Side-chain changes in a minibinder against YgiN

A lysine on a beta strand of the target had a valine, an arginine and a glutamate of the starting binder gathered around it, bringing nonpolar packing, like charge and opposite charge together in one spot. That target was the quinol monooxygenase YgiN from Victivallis, and the binder was a minibinder of 66 residues. All structures and binding effects described here were computed rather than measured.

Target sequence: MFNIIGVLSINPNSGDKLAQLLSPLIAASRKDPGCIGYDCKRDELNADTYLFIETWKDDASLDAHMQTAHFKTFVEQVDAILEAPLELHKIMLD

Starting binder: SIIVREPEGDGVERLLRRAKRVLKIRERELAAVPPGSDEARFIRDMIAITEDIIRKDEADIRRQAQ

A model of the two together, with the target as the first chain:
């Protein structure tokens, strides 16, 4: 079991568009096999930075999640508003 | 594009500080909803997950530092 902290940095004034893209992603991702937790919230100190906070059962579950249509659609559509590449930071738990 | 990496040392601490700010947002949201509602239960579950992440990852940082 391990954590993902995702860092999503978007262009200024893109928050409404991001909200439209995030809603279906989050709803579907919470149903993916092996998803223990899946959340995304804006960083209070930076209006254009969002954090994904995820917990996955194993590497295979995360890999399968990244191959889903809902994940691929999000990555394709969010690209137009990204200020920097989406970073997924994998944090192993004991 | 996506970058997947396993952060080290100070990088993990910065990520955890950001996660703690998200935790505070969720705590404020919990205080703003009816205590027995489905929404309150959902927010408490997210808080518990985020607190567990922070606690476990801080313990790992301390072990790696020594």
């Amino acid at each position: 079991m391990f954590n993902i902290i995702g860092v999503l940095s978007i262009n200024p004034n893109s928050g409404d568009k991001l909200a439209q893209l995030l809603s279906p992603l989050i709803a579907a991702s919470r149903k993916d096999p092996g998803c223990i937790g899946y959340d995304c919230k804006r960083d209070e100190l930076n209006a254009d930075t969002y954090l994904f906070i995820e917990t996955w059962k194993d590497d295979a579950s995360l890999d399968a999640h990244m191959q889903t249509a809902h994940f691929k659609t999000f990555v394709e559509q969010v690209d137009a508003i990204l200020e920097a590449p989406l970073e997924l930071h994998k944090i192993m738990l004991d | 594009s996506i970058i997947v990496r396993e952060p080290e040392g100070d990088g993990v601490e910065r990520l955890l500080r950001r996660a703690k700010r998200v935790l505070k947002i969720r705590e404020r949201e919990l205080a703003a909803v009816p205590p027995g509602s489905d929404e309150a239960r959902f927010i408490r579950d997210m808080i518990a997950i985020t607190e567990d992440i922070i606690r476990k990852d801080e313990a790992d940082i301390r072990r790696q530092a020594q």

The binder's opening strand paired its backbone with target Leu86, Leu88 and Lys90. Its first helix crossed that lysine, Lys41, and the target's acidic loop at Asp43 and Glu44, while its second helix stretched from target Arg30 to Leu93. Each design was made from the current lead, initially the starting binder, and compared with it.

Design 1. I2M left predicted affinity about the same. On the binder's strand, Ile2 had nestled against target Phe71, Val75, Leu86 and Leu88. Methionine kept all but Leu88, and some neighbouring backbone hydrogen bonds were lost while other contacts formed. This nonpolar patch seemed to accept either side chain, and the change was not kept.

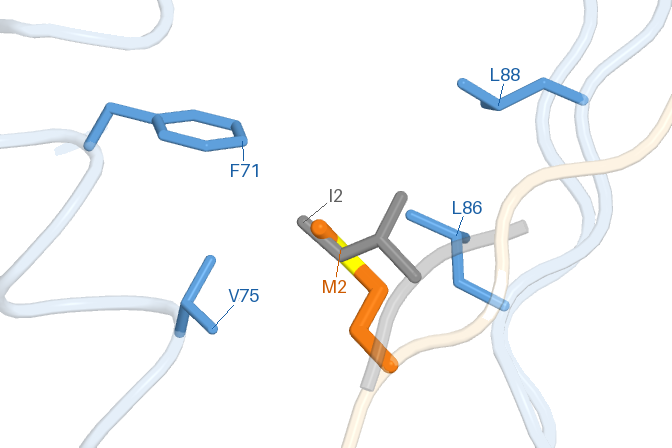
I2M beside target Phe71, Val75, Leu86 and Leu88, with the old side chain in gray, the new one in orange and target residues in blue. Dashes in these pictures mark polar contacts in a single prediction; the description keeps to bonds found in a majority of the models.

Design 2. With P7V, the modelled interface neither improved nor deteriorated. Pro7, in the loop after the binder's strand, had touched target His89 and Ile91. Valine lost Ile91 but added a backbone hydrogen bond to target Lys90, plausibly using the amide hydrogen that proline lacks. The exchange appeared even, and proline stayed.

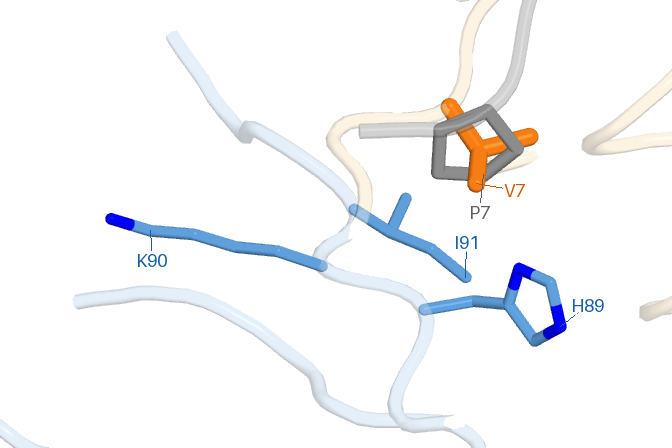
P7V with target His89, Lys90 and Ile91.

Design 3. R26Y made predicted affinity rise sharply. In the binder's first helix, Arg26 had formed a salt bridge with target Asp39, but it also lay near the positive charges of target Arg30 and Lys41. Tyrosine hydrogen-bonded to Asp39 and rested against both Asp39 and Lys41, and the binder's second helix gained packing as well. A neutral ring probably relieved the repulsion while still giving the aspartate a partner. This design became the current lead.

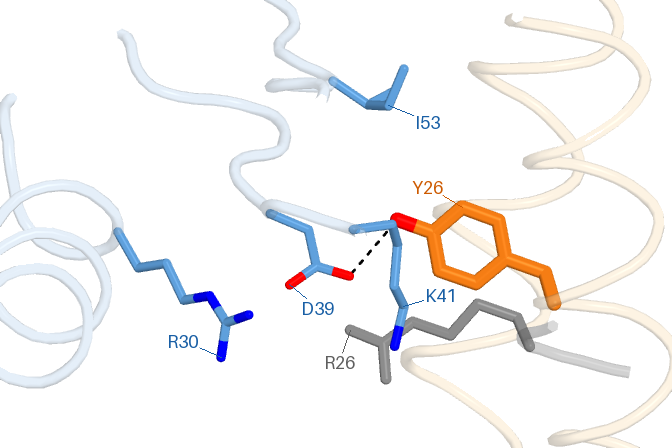
R26Y among target Arg30, Asp39, Lys41 and Ile53.

Design 4. The I53V design was expected to be a weaker binder. The binder's Ile53, on the second helix, had contacted target Asn3 and the target's own Ile53. Valine kept Asn3 and traded target Ile53 for Ile5, while binder Leu15 parted from target His89. Being a carbon shorter, valine may have filled the space less well. Isoleucine was retained.

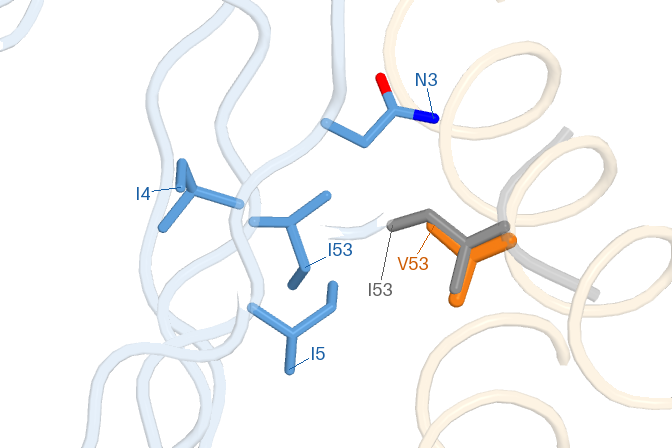
I53V in the binder, near target Asn3, Ile5 and Ile53.

Design 5. I49Q improved the modelled interface. Ile49, also on the binder's second helix, had leaned on target Ile53 and Thr55. Glutamine gave up the isoleucine contact but stayed against Thr55 and hydrogen-bonded to it. An amide apparently suited this partly polar spot better than a hydrocarbon did, and the change was carried forward with R26Y.

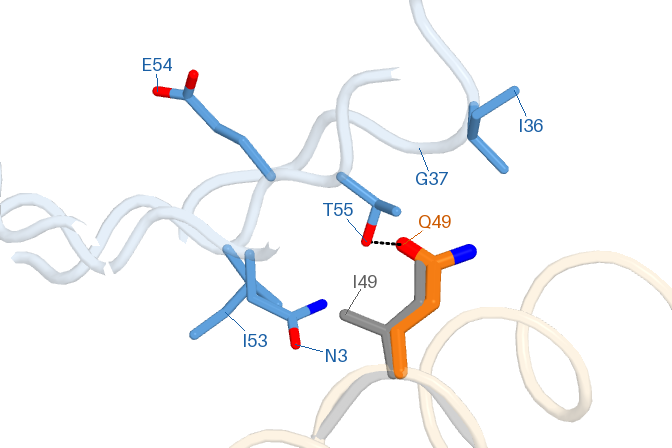
I49Q with target Gly37, Ile53, Thr55 and their neighbours.

Design 6. Predicted affinity fell steeply with V22E. From the binder's first helix, Val22 had fitted against target Lys41, Leu51 and Ile53. The glutamate design could not be placed reliably on the target, so its contacts were unknown. Burying a charge against leucine and isoleucine was the likely cost, even with a lysine nearby. Valine stayed.

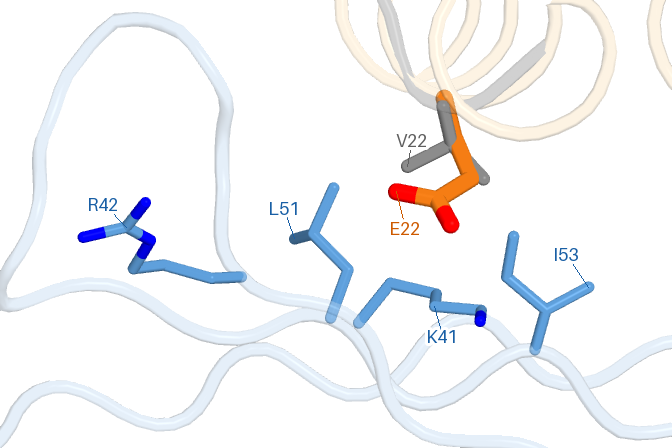
V22E with target Lys41, Arg42, Leu51 and Ile53.

Design 7. R5S was expected to bind about as well as the current lead. On the binder's strand, Arg5 had made a salt bridge with target Glu87 and lain against His89. Serine dropped the bridge, hydrogen-bonded to His89 and preserved the backbone pairing with target Leu88 and Lys90. That pairing may have mattered more than the side chain. The change was set aside.

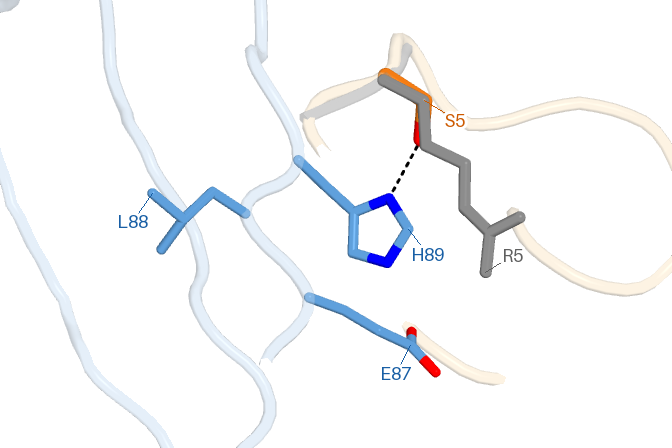
R5S alongside target Glu87, Leu88 and His89.

Design 8. With F42K, the modelled interface deteriorated severely. Phe42, on the binder's second helix, had lain against target Arg30 and Asp39. Lysine found no lasting partner, and the binder's Ser1 and Arg5 lost contacts too. Removing the ring probably cost packing, and a positive charge near Arg30 may have added repulsion. The current lead kept its phenylalanine.

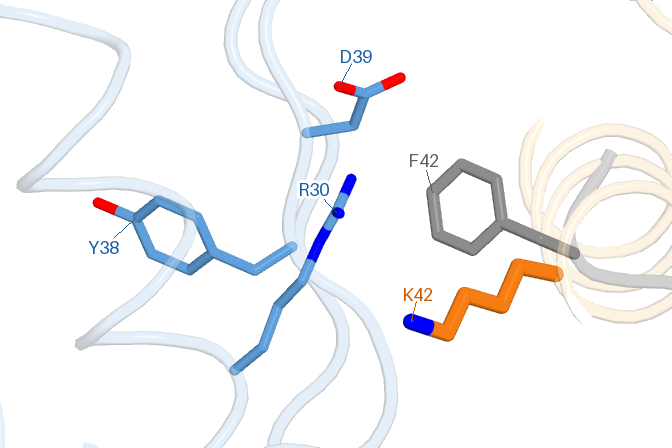
F42K with target Arg30, Tyr38 and Asp39.

Design 9. Predicted affinity hardly moved with I3V. Ile3 of the binder's strand had touched target Pro85 and paired its backbone with Leu86 and Leu88. Valine held only the Leu88 pairing, and binder Arg5 and Tyr26 also shed contacts. The contacts did not explain why these losses cost so little. Isoleucine remained.

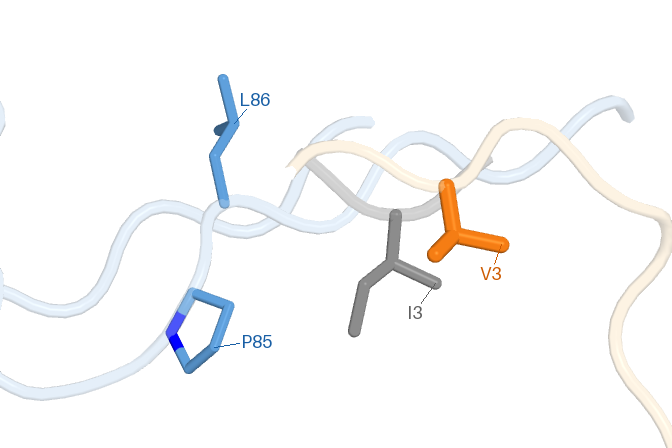
I3V next to target Pro85 and Leu86.

Design 10. P7D made no clear difference to predicted affinity. In the current lead, the binder's loop proline touched target Ile91, whereas aspartate had no consistent contact. The binder's strand also lost some packing and its backbone bond to target Lys90, losses that the outcome did not reflect. The change was not adopted.

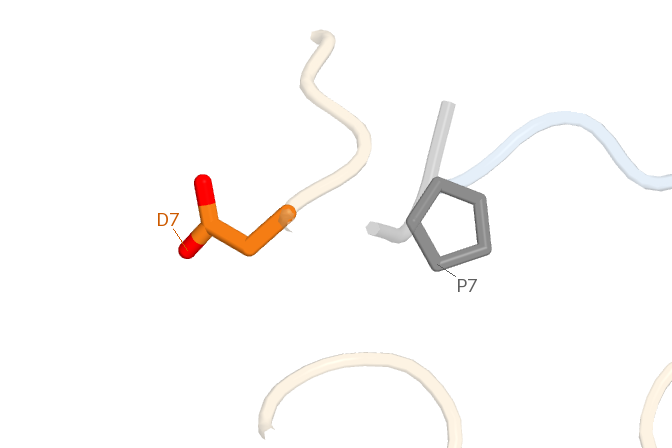
P7D, with the old binder laid onto the new pose and no target residue near enough to draw.

Design 11. The D60L design was expected to be a stronger binder. Neither aspartate nor leucine at this position in the binder's second helix held a steady contact with the target. Elsewhere, binder Val4 gained target Lys90, and binder Glu6 replaced Lys56 against target Met92. Direct contacts thus offered no explanation, although leucine's greater preference for helices may have steadied the binder. This design became the current lead.

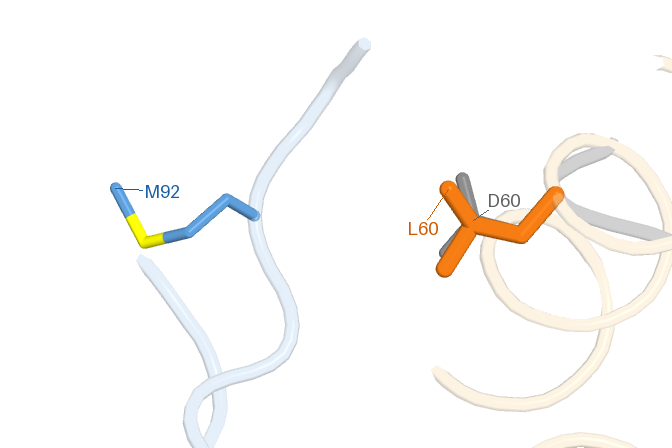
D60L with target Met92.

Design 12. R21E left the modelled interface about as good as before. Arg21, on the binder's first helix, had formed a salt bridge with target Asp43 and touched Leu45. Glutamate kept Leu45, lost the bridge and sat near the like charge of target Glu44. Water around this loop may have softened the charge reversal. Arginine stayed.

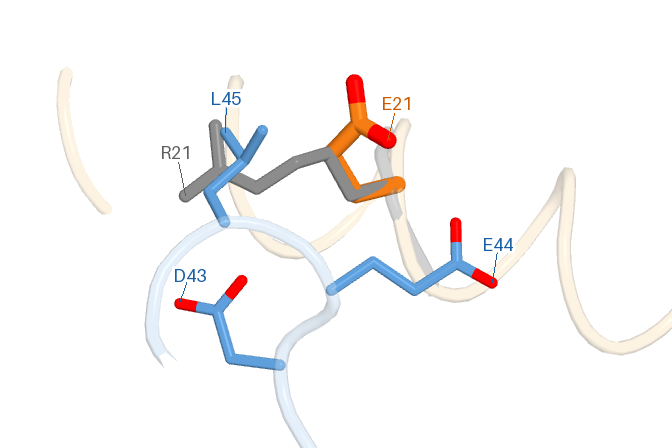
R21E by target Asp43, Glu44 and Leu45.

Design 13. Predicted affinity held level with P7T. Threonine preserved proline's contact with target Ile91 and added a backbone hydrogen bond to Lys90, while the binder's second helix picked up target Ile91 and Leu93. As with valine and aspartate in this binder loop, the contacts shifted without shifting the outcome, so the current lead stood.

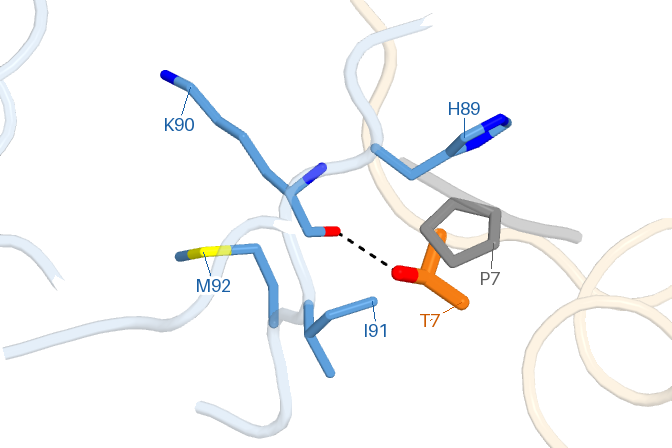
P7T with target His89, Lys90, Ile91 and Met92.

Design 14. With Q49I, predicted affinity fell. Restoring isoleucine to the binder's second helix exchanged the hydrogen bond and packing at target Thr55 for a contact with target Ile53. This mirrored design 5, now with Leu60 in the binder, and supported the inference that Thr55 favored a polar partner. Glutamine was kept.

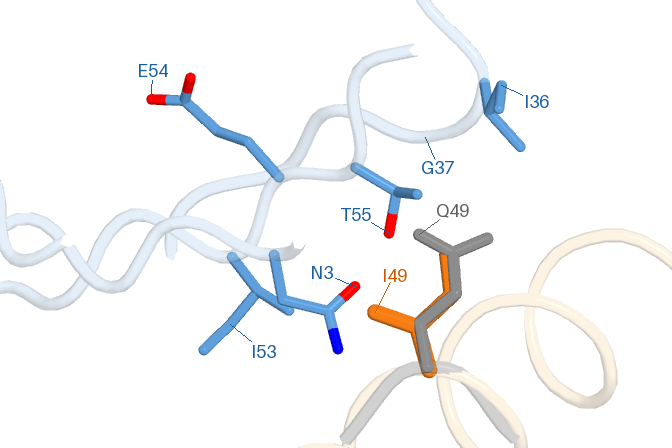
Q49I with target Gly37, Ile53, Thr55 and their neighbours.

Design 15. The modelled interface deteriorated with F42I. Where the binder's phenylalanine had met both target Arg30 and Asp39, isoleucine only grazed Arg30. A salt bridge gained between binder Arg18 and target Asp43 did not make up the difference. Nonpolar character alone seemed insufficient here, and the change was dropped.

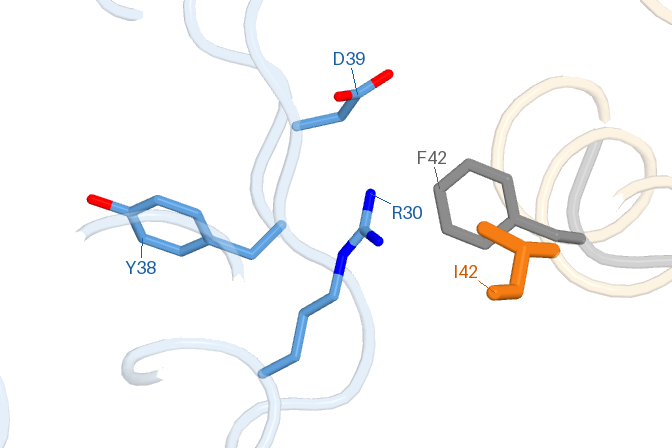
F42I near target Arg30, Tyr38 and Asp39.

Design 16. F42V was expected to give a weaker binder. Valine likewise lost target Asp39 and scarcely reached Arg30, and binder Arg18 again bridged to target Asp43. Taken with lysine and isoleucine, this suggested that the site needed the reach and flat face of the ring. The binder kept Phe42.

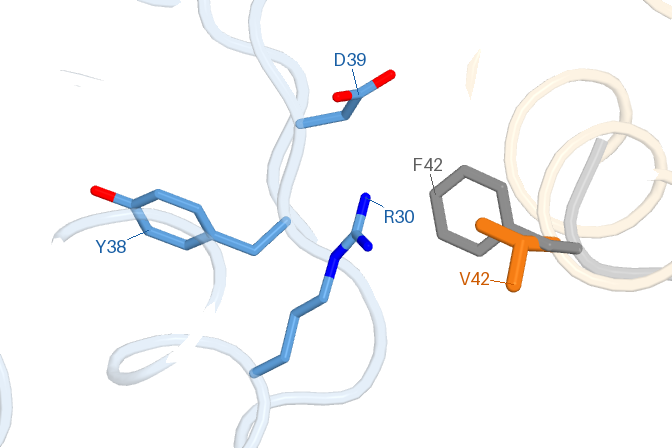
F42V with target Arg30, Tyr38 and Asp39.

Design 17. R18L left predicted affinity essentially unchanged. From the binder's first helix, both arginine and leucine rested on target Leu51, so arginine's carbon stem may have done much the same job as leucine. Elsewhere, binder Arg14 gained a salt bridge with target Glu87, while backbone pairing with target Leu86 was lost. The change was not carried forward.

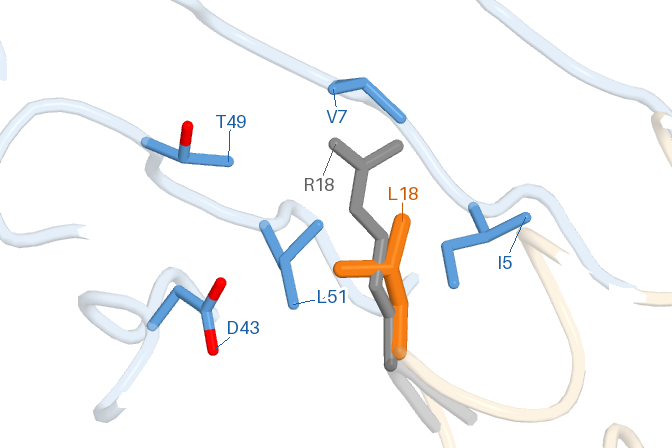
R18L among target Ile5, Val7, Asp43, Thr49 and Leu51.

Design 18. The R28K design was expected to bind much like the current lead. On the binder's first helix, lysine made the same salt bridge to target Glu44 that arginine had made, so either positive side chain appeared to serve. Arginine remained.

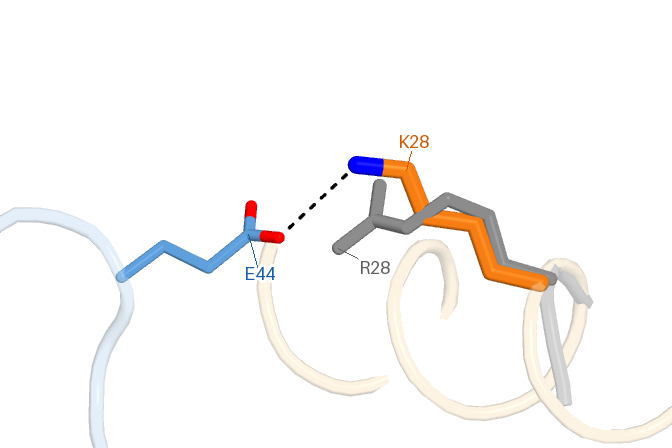
R28K opposite target Glu44.

The best design overall was design 11, carrying R26Y/I49Q/D60L. It was expected to be a much stronger binder than the start, and its interface was modelled with confidence.

Final binder: SIIVREPEGDGVERLLRRAKRVLKIYERELAAVPPGSDEARFIRDMIAQTEDIIRKDEALIRRQAQ

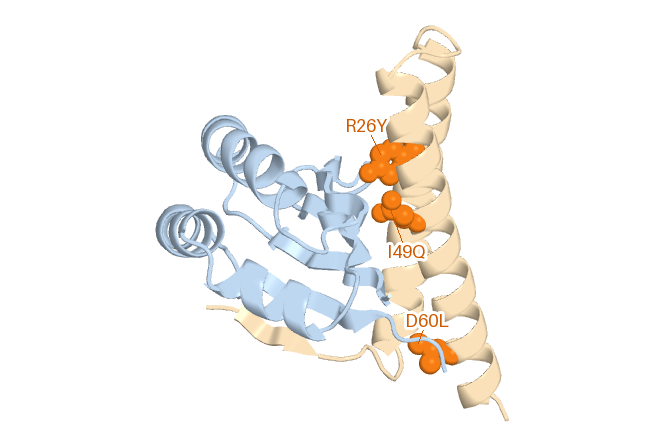
The whole final complex, with the target in pale blue, the binder in pale orange and the side chains that differ from the start as orange spheres.

So what did this target want from a binder? Around target Arg30, Asp39 and Lys41, the predictions favored neutral aromatic side chains: a tyrosine at binder position 26 that could both pack and hydrogen-bond, and a phenylalanine at 42. Against the target's strands, they favored nonpolar valine at binder position 22, isoleucine over valine at 53, and glutamine at 49 to partner target Thr55. Leucine was preferred to aspartate at binder position 60, perhaps for indirect reasons.

The modelled interface also rested on backbone pairing with target Leu86, Leu88 and Lys90, with a nonpolar side chain at binder position 2 beside target Phe71 and Val75. Binder positions 2, 3, 5, 7, 18, 21 and 28 tolerated the changes tried, even when a salt bridge disappeared. What the predictions argued against in the binder was a negative charge at 22, a positive charge at 26 or 42, a smaller branched side chain in place of the ring at 42, and isoleucine at 49, where an amide could reach a hydrogen-bonding partner.